Substitutions in a minibinder against desulfoferrodoxin

The target, desulfoferrodoxin from Litchfieldia salsa (possibly a single domain of it): MKRIKFYVCPSCGNIISTTGEGEISCCGRKLKFEASKTIDNDHEITVEEIENDYYITINHEMTKEHYISFVAYVTYDRVLLIKLYPEQSPTVRFPKLCGKLERVKLYIYCNKHGLLMNGK

The starting binder, 63 residues long: GRTAAIIIRRGDRSATVRFEDLDERSLSDDYYILYLDFDGDRYQFTFSRESFARLAEEARRAQ

A model of the two together, with the target as the first chain:
């Protein structure tokens, strides 16, 4: 089973997600996919299920120098992605696309620590 | 200047998404999402609406 890869262009902020093996250039720069790590205590997430939605809160600062720049909700057939900006609340909402949370992968991207994945 | 494009390559084949070809009518409420099928795989590109509007305007002015 192929794992989703994320590429982030440092020039334009475009986020590219794919299971493909193509070499990707953006804004004249060859990109490397972001190696994922498991979420640690400094990036702990909380998931709250309310009605037909998941509310994801990240225990992390959101300063201009150190913030979470996106959250991705990945199922077998799609990637839902929400970009976050400095000074914004680190909470996002996704619709329930899968009946069980453990069947989805959640990714967050920290501008200093890179791509992190919820291993569940 | 800088090339305003995304290029995907594999062997002899390539696909290019030029920012000048972006159409504002494809924008969602919060985010612009593009899909490209290349060599049997799907690539998804995500811009914020603000970032997309800026890139589309820059591409239009370059014409």
């Amino acid at each position: 089973m192929k794992r989703i890869k994320f590429y982030v262009c440092p020039s334009c902020g475009n986020i590219i997600s794919t299971t493909g093996e193509g070499e990707i250039s953006c804004c004249g720069r060859k990109l490397k996919f972001e190696a994922s790590k498991t979420i640690d205590n400094d990036h702990e997430i909380t998931v709250e299920e309310i009605e037909n939605d998941y509310y994801i809160t990240i225990n992390h600062e959101m300063t201009k120098e150190h913030y979470i720049s996106f959250v991705a909700y990945v199922t077998y057939d799609r990637v839902l992605l929400i970009k976050l900006y400095p000074e914004q609340s680190p909470t996002v909402r996704f619709p329930k696309l899968c009946g069980k949370l453990e069947r989805v992968k959640l990714y967050i991207y920290c501008n200093k620590h890179g791509l992190l994945m919820n291993g569940k | 200047g800088r090339t305003a494009a995304i290029i995907i390559r594999r062997g002899d084949r390539s696909a290019t998404v030029r920012f000048e070809d972006l159409d504002e009518r494809s924008l969602s409420d919060d985010y612009y999402i593009l899909y490209l099928d290349f060599d049997g795989d799907r690539y998804q590109f995500t811009f914020s609406r603000e970032s997309f509007a800026r890139l589309a305007e820059e591409a239009r002015r370059a014409q």

The site centred on two target strands, Asn14 to Thr18 and Glu23 to Cys26, and the loops beside them. Binder strand 1 paired with the target through backbone hydrogen bonds from Ala5, Ile7 and Arg9 to Cys27, Ser25 and Glu23 respectively. Binder strand 4 did the same from Gln44 and Thr46 to Ser17 and Ile15. A neighbouring target stretch, Val79 to Tyr85, met strand 4 and the binder's loop residues Tyr31 and Ser48.

All structures and verdicts here came from computation, and no affinity was measured. Each step was compared with the parent sequence, the best design up to that point.

Step 1. Q44I, in strand 4, came out behind in the prediction. Binder Gln44 had hydrogen-bonded to the backbone of target Val79. Isoleucine kept the main-chain pairing with target Ser17, but its nonpolar side chain could not replace the Val79 bond, and the binder shifted on the target. The lost polar link may explain the drop.

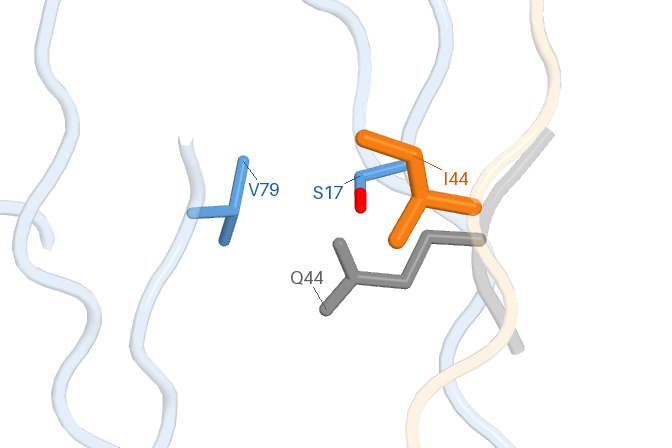
Q44I beside target Ser17 and Val79, with the old side chain gray, the new one orange and target residues blue. Dashes in these pictures mark polar contacts in a single prediction; the discussion ignores those that don't recur across predictions.

Step 2. Q44Y scored below the parent sequence. Tyrosine preserved the pairing with target Ser17, lay against Val79 and made a hydrogen bond to the backbone of Asp77 in place of the one to Val79. Offering a hydrogen bond was thus not enough, and the large ring may have suited this spot less well than an amide.

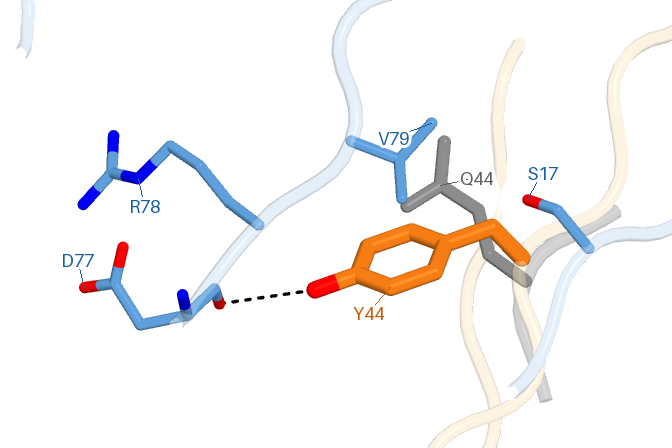
Q44Y with target Ser17, Asp77, Arg78 and Val79.

Step 3. R10A with T46A was expected to reduce affinity. In strand 1, binder Arg10 had rested against target Glu21, which alanine no longer reached. In strand 4, Ala46 stayed paired with target Ile15 and leaned on it, but gave up threonine's contact with Leu81. The backbone bond between binder Ala5 and target Cys27 also disappeared. Either truncation could have been responsible.

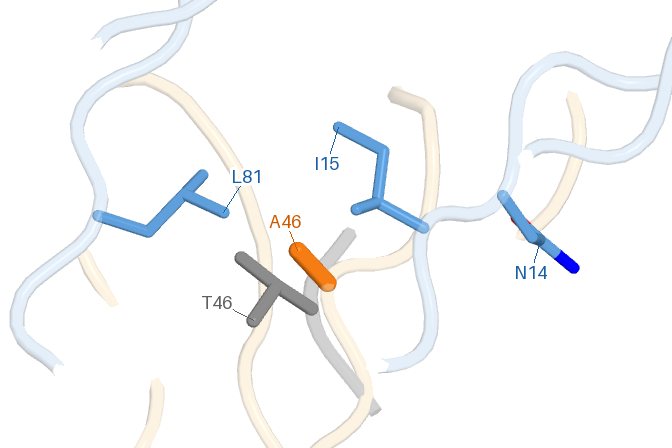
T46A with target Asn14, Ile15 and Leu81.

Step 4. R9H with R42N was less likely to bind, by the model. Both positions met the target through their backbones, 9 at Glu23 and 42 at Thr18, and both bonds survived. Only binder Tyr43's contact with target Gly20 was lost. The pair removed positive charge, but the contacts gave no clear explanation.

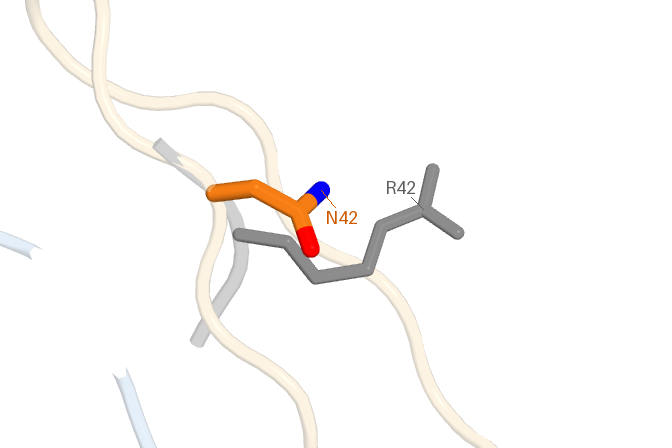
R42N, with no target residue near enough to be drawn.

Step 5. F45L with A56V came out ahead in the prediction and became the parent sequence. Leucine in strand 4 sat against target Ile16, as phenylalanine had, while position 56, in the binder's helix, made no lasting target contact with either side chain. Binder Ile6 now also reached target Ile16, and binder Ser48 met target Lys83. A smaller aliphatic residue may have fitted better around Ile16, although this step could not separate the two substitutions.

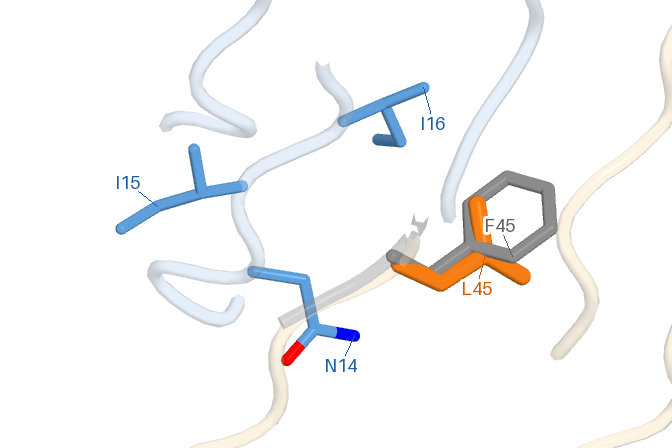
F45L with target Asn14, Ile15 and Ile16.

Step 6. Q44N was expected to enhance affinity and was carried forward with Leu45 and Val56. Asparagine, one methylene shorter than glutamine, gave up the bond to the backbone of target Val79 but still lay against that residue. It added hydrogen bonds to both the backbone and side chain of target Ser17, on top of the strand pairing. Binder Arg2, Arg10 and Tyr31 gained contacts with target Cys27, Glu21 and Leu80 respectively. A short amide seemed well placed to satisfy Ser17, which the isoleucine and tyrosine side chains had not done.

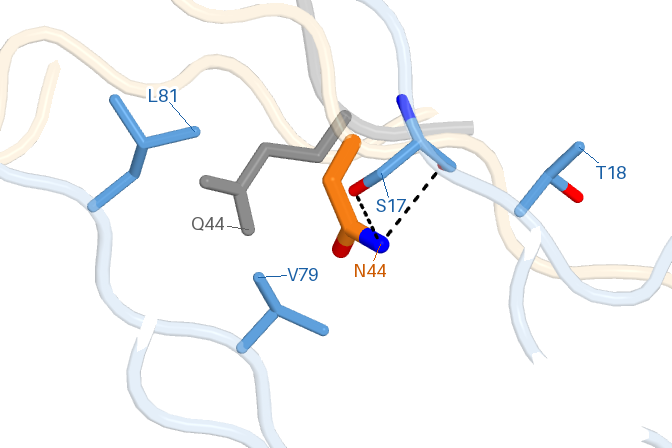
Q44N with target Ser17, Thr18, Val79 and Leu81.

Step 7. I8K scored far below the parent sequence. Binder Ile8, in strand 1, had only grazed target Gly22, Glu23 and Ile24, yet with lysine the model could not place the binder reliably. A charge may have been costly beside nonpolar Ile24, or may have disturbed the binder's own packing.

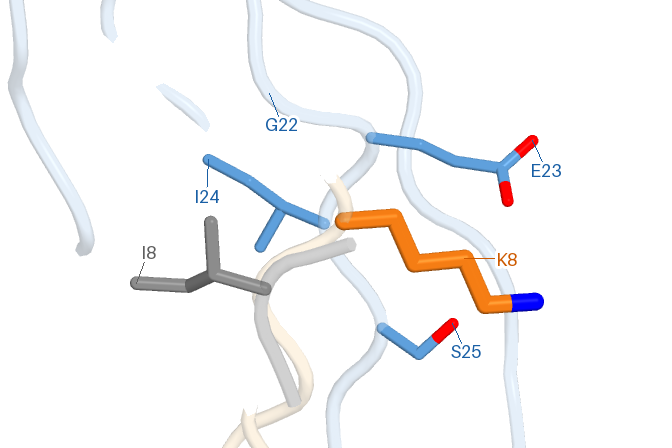
I8K, overlaid on the earlier design's pose, with target Gly22, Glu23, Ile24 and Ser25.

Step 8. A5E with D30R was expected to be a much weaker binder. Glu5 kept the backbone bond to target Cys27, and loop position 30 held no persistent target contact before or after. However, binder Arg2 and Phe19 both left target Cys27, and binder Thr3 lost its backbone bond to target Gly28. These losses clustered around position 5, suggesting that a larger, charged residue unsettled the start of strand 1, though D30R may have contributed.

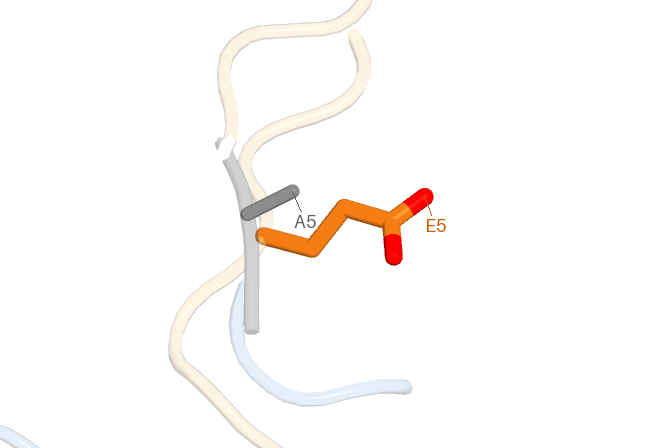
A5E, with no target residue within drawing range.

Step 9. With I7V, the design fell behind in the prediction. Valine kept strand 1's backbone pairing with target Ser25, and no other contact changed. The interface therefore did not account for the cost of removing one carbon.

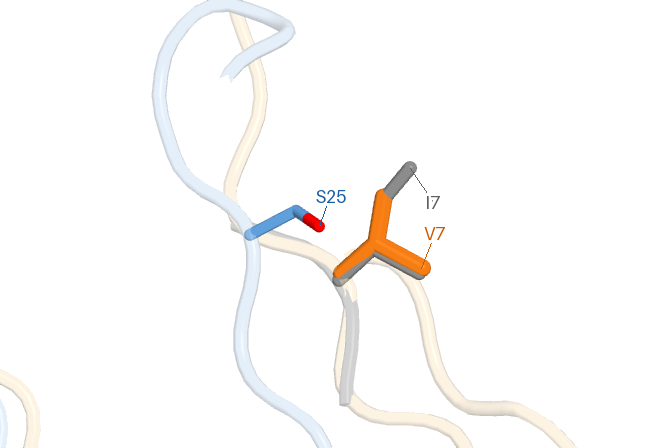
I7V beside target Ser25.

Step 10. I8L with D30R scored below the parent sequence. Leu8 settled against target Ile24 more fully than isoleucine had, while Arg30 stayed clear of the target. Binder Ser51 and Leu55 reached target Cys12, but binder Arg2 lost target Cys27 and binder Glu50 lost target Tyr85. Closer packing at position 8 did not make the pair favorable.

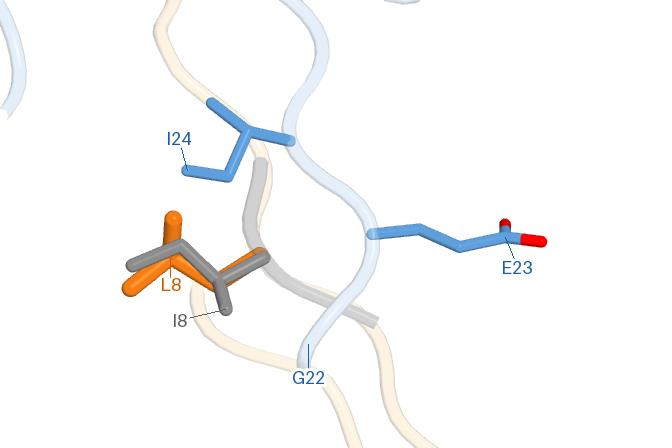
I8L with target Gly22, Glu23 and Ile24.

Step 11. A4V was expected to reduce affinity sharply. Binder Ala4, in the loop just before strand 1, had made no regular target contact, and valine only brushed target Asn14. The losses matched those in step 8: binder Arg2 and Phe19 left target Cys27, and binder Thr3 parted from target Gly28. The branched side chain probably kept the binder's N-terminus from lying along this target loop.

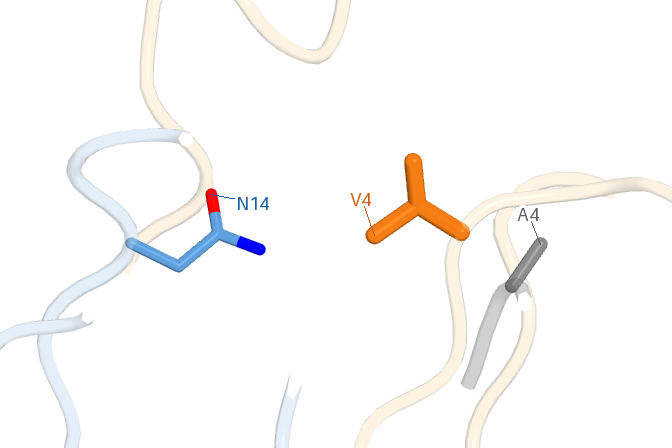
A4V beside target Asn14.

Step 12. By the model, D41A made binding less likely. Binder Asp41, in strand 4, had lain against target Gly20, whereas alanine only skimmed Thr18 and Gly20. New contacts from binder Ile8 to target Ile24 and binder Tyr43 to Gly20 did not compensate. Aspartate had formed a salt bridge with target Lys2 in the starting design, so its charge may have mattered, although that bridge was not evident in the parent sequence.

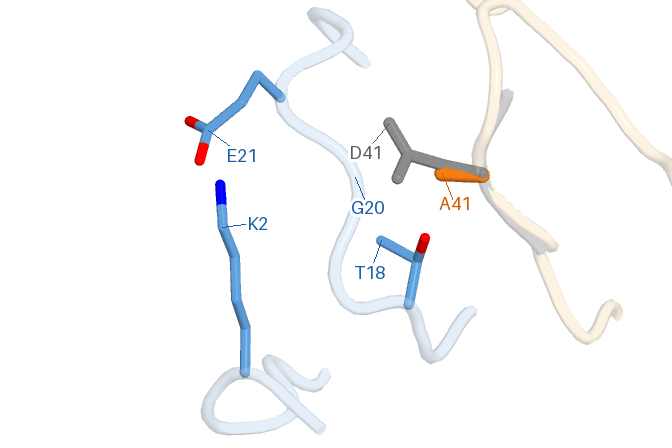
D41A with target Lys2, Thr18, Gly20 and Glu21.

Step 13. I7V with I8L came out far behind in the prediction. Val7 remained paired with target Ser25, Leu8 pressed against target Ile24, and binder Arg10 gained a contact with target Gly22. No lost contact explained the result. Since I7V alone had cost less, leucine appeared to add to the penalty, perhaps because it favors a strand less than isoleucine does.

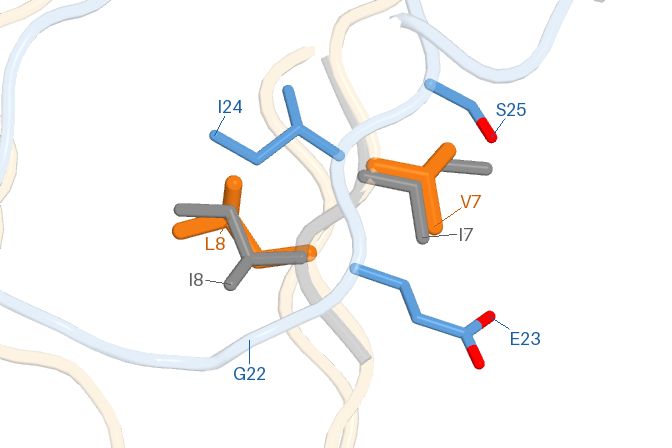
I7V and I8L with target Gly22, Glu23, Ile24 and Ser25.

Step 14. I7V with D30R was expected to be a weaker binder. The backbone bond from position 7 to target Ser25 persisted, and Arg30 found no lasting partner on the target. Binder Tyr43 and Leu55 picked up target Gly20 and Cys12 respectively. The outcome resembled that of I7V alone, and again the contacts left it unexplained.

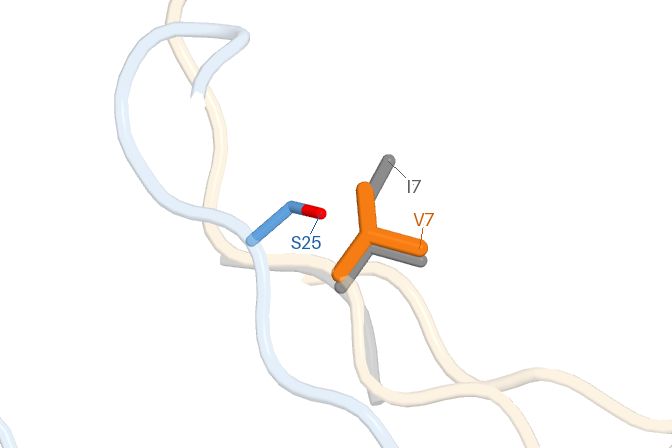
I7V next to target Ser25.

Step 15. D30R with S51N scored below the parent sequence. Both loop positions newly engaged the target: Arg30 lay against Tyr85 and made a backbone hydrogen bond with it, and Asn51 bonded to the backbone of Cys12. In exchange, binder Ser48 lost its hydrogen bond to Tyr85, binder Tyr31 left target Phe94, and binder Arg2 left target Cys27. The new contacts may have displaced more useful ones.

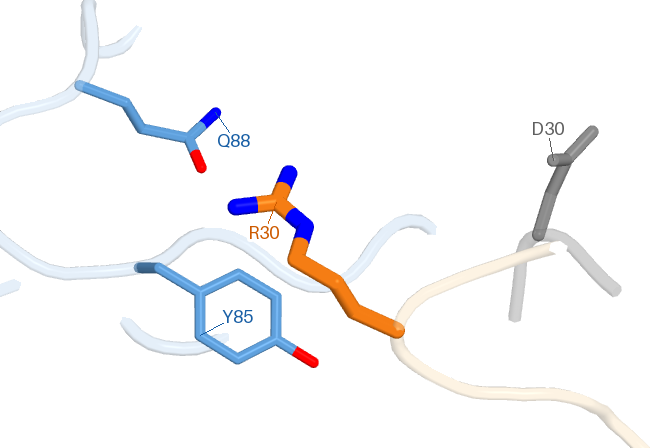
D30R with target Tyr85 and Gln88, the old binder overlaid on the new pose.

Step 16. D30R with L45F was much less likely to bind, by the model. Arg30 came close to target Arg93, placing two positive charges together. The restored Phe45 still met target Ile16, but its neighbour Thr46 lost packing against target Ile15, and binder Arg10 left target Glu21. Both charge repulsion and the bulkier ring were plausible causes.

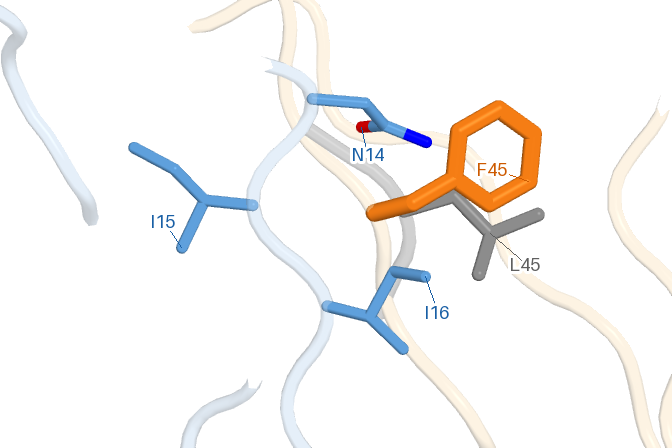
L45F with target Asn14, Ile15 and Ile16.

Step 17. D30R alone came out behind in the prediction. Arginine lay against target Ile82, where aspartate had made no consistent contact. The adjacent binder Tyr31 gained target Leu81 but lost Leu80 and Phe94. Arg30 sat differently from one variant to another, suggesting that it had no well-suited partner here. Because this drop was smaller than those in steps 8 and 16, A5E and L45F each appeared to have added a cost of their own.

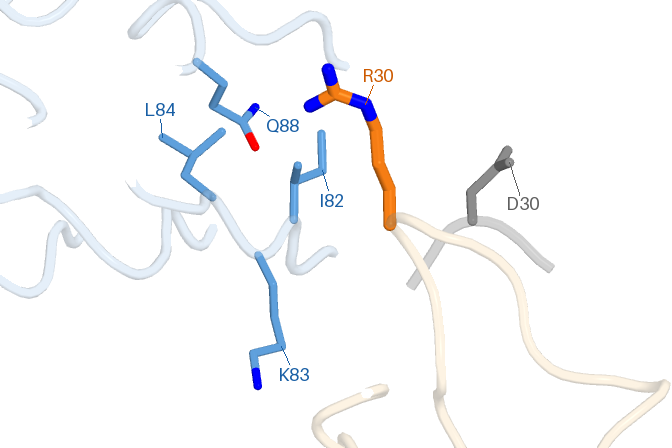
D30R with target Ile82, Lys83, Leu84 and Gln88, the old binder superimposed on the new pose.

The best design was the one from step 6, carrying Q44N, F45L and A56V. It scored far above the starting binder, and its interface was predicted with confidence.

Its sequence: GRTAAIIIRRGDRSATVRFEDLDERSLSDDYYILYLDFDGDRYNLTFSRESFARLVEEARRAQ

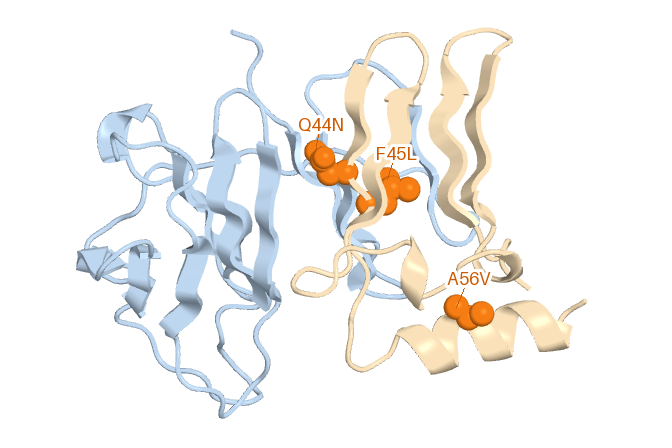
The whole final complex, with the target pale blue, the binder pale orange and side chains that differ from the start as orange spheres.

The predictions favored a binder that paired with two target strands at once, through binder positions 3, 5, 7 and 9 along target Gly28 to Glu23, and positions 42, 44 and 46 along target Thr18 to Ile15. On that frame, they preferred a short amide at 44 to bond with target Ser17, and leucine at 45 against target Ile16. Val56 was never tested alone. Binder Ile6, Tyr43 and Thr46 supplied further packing, and Tyr31 covered target Leu80, Ile82 and Phe94.

The model also favored small residues at binder positions 4 and 5, isoleucine at 7 and 8, and aspartate at 30 and 41. The substitutions to avoid on this evidence were added bulk near the start of strand 1, lysine at 8, isoleucine or tyrosine at 44, and arginine at 30. Gaining a contact was seldom enough to raise predicted affinity, and several residues with little direct contact were among the least tolerant of change.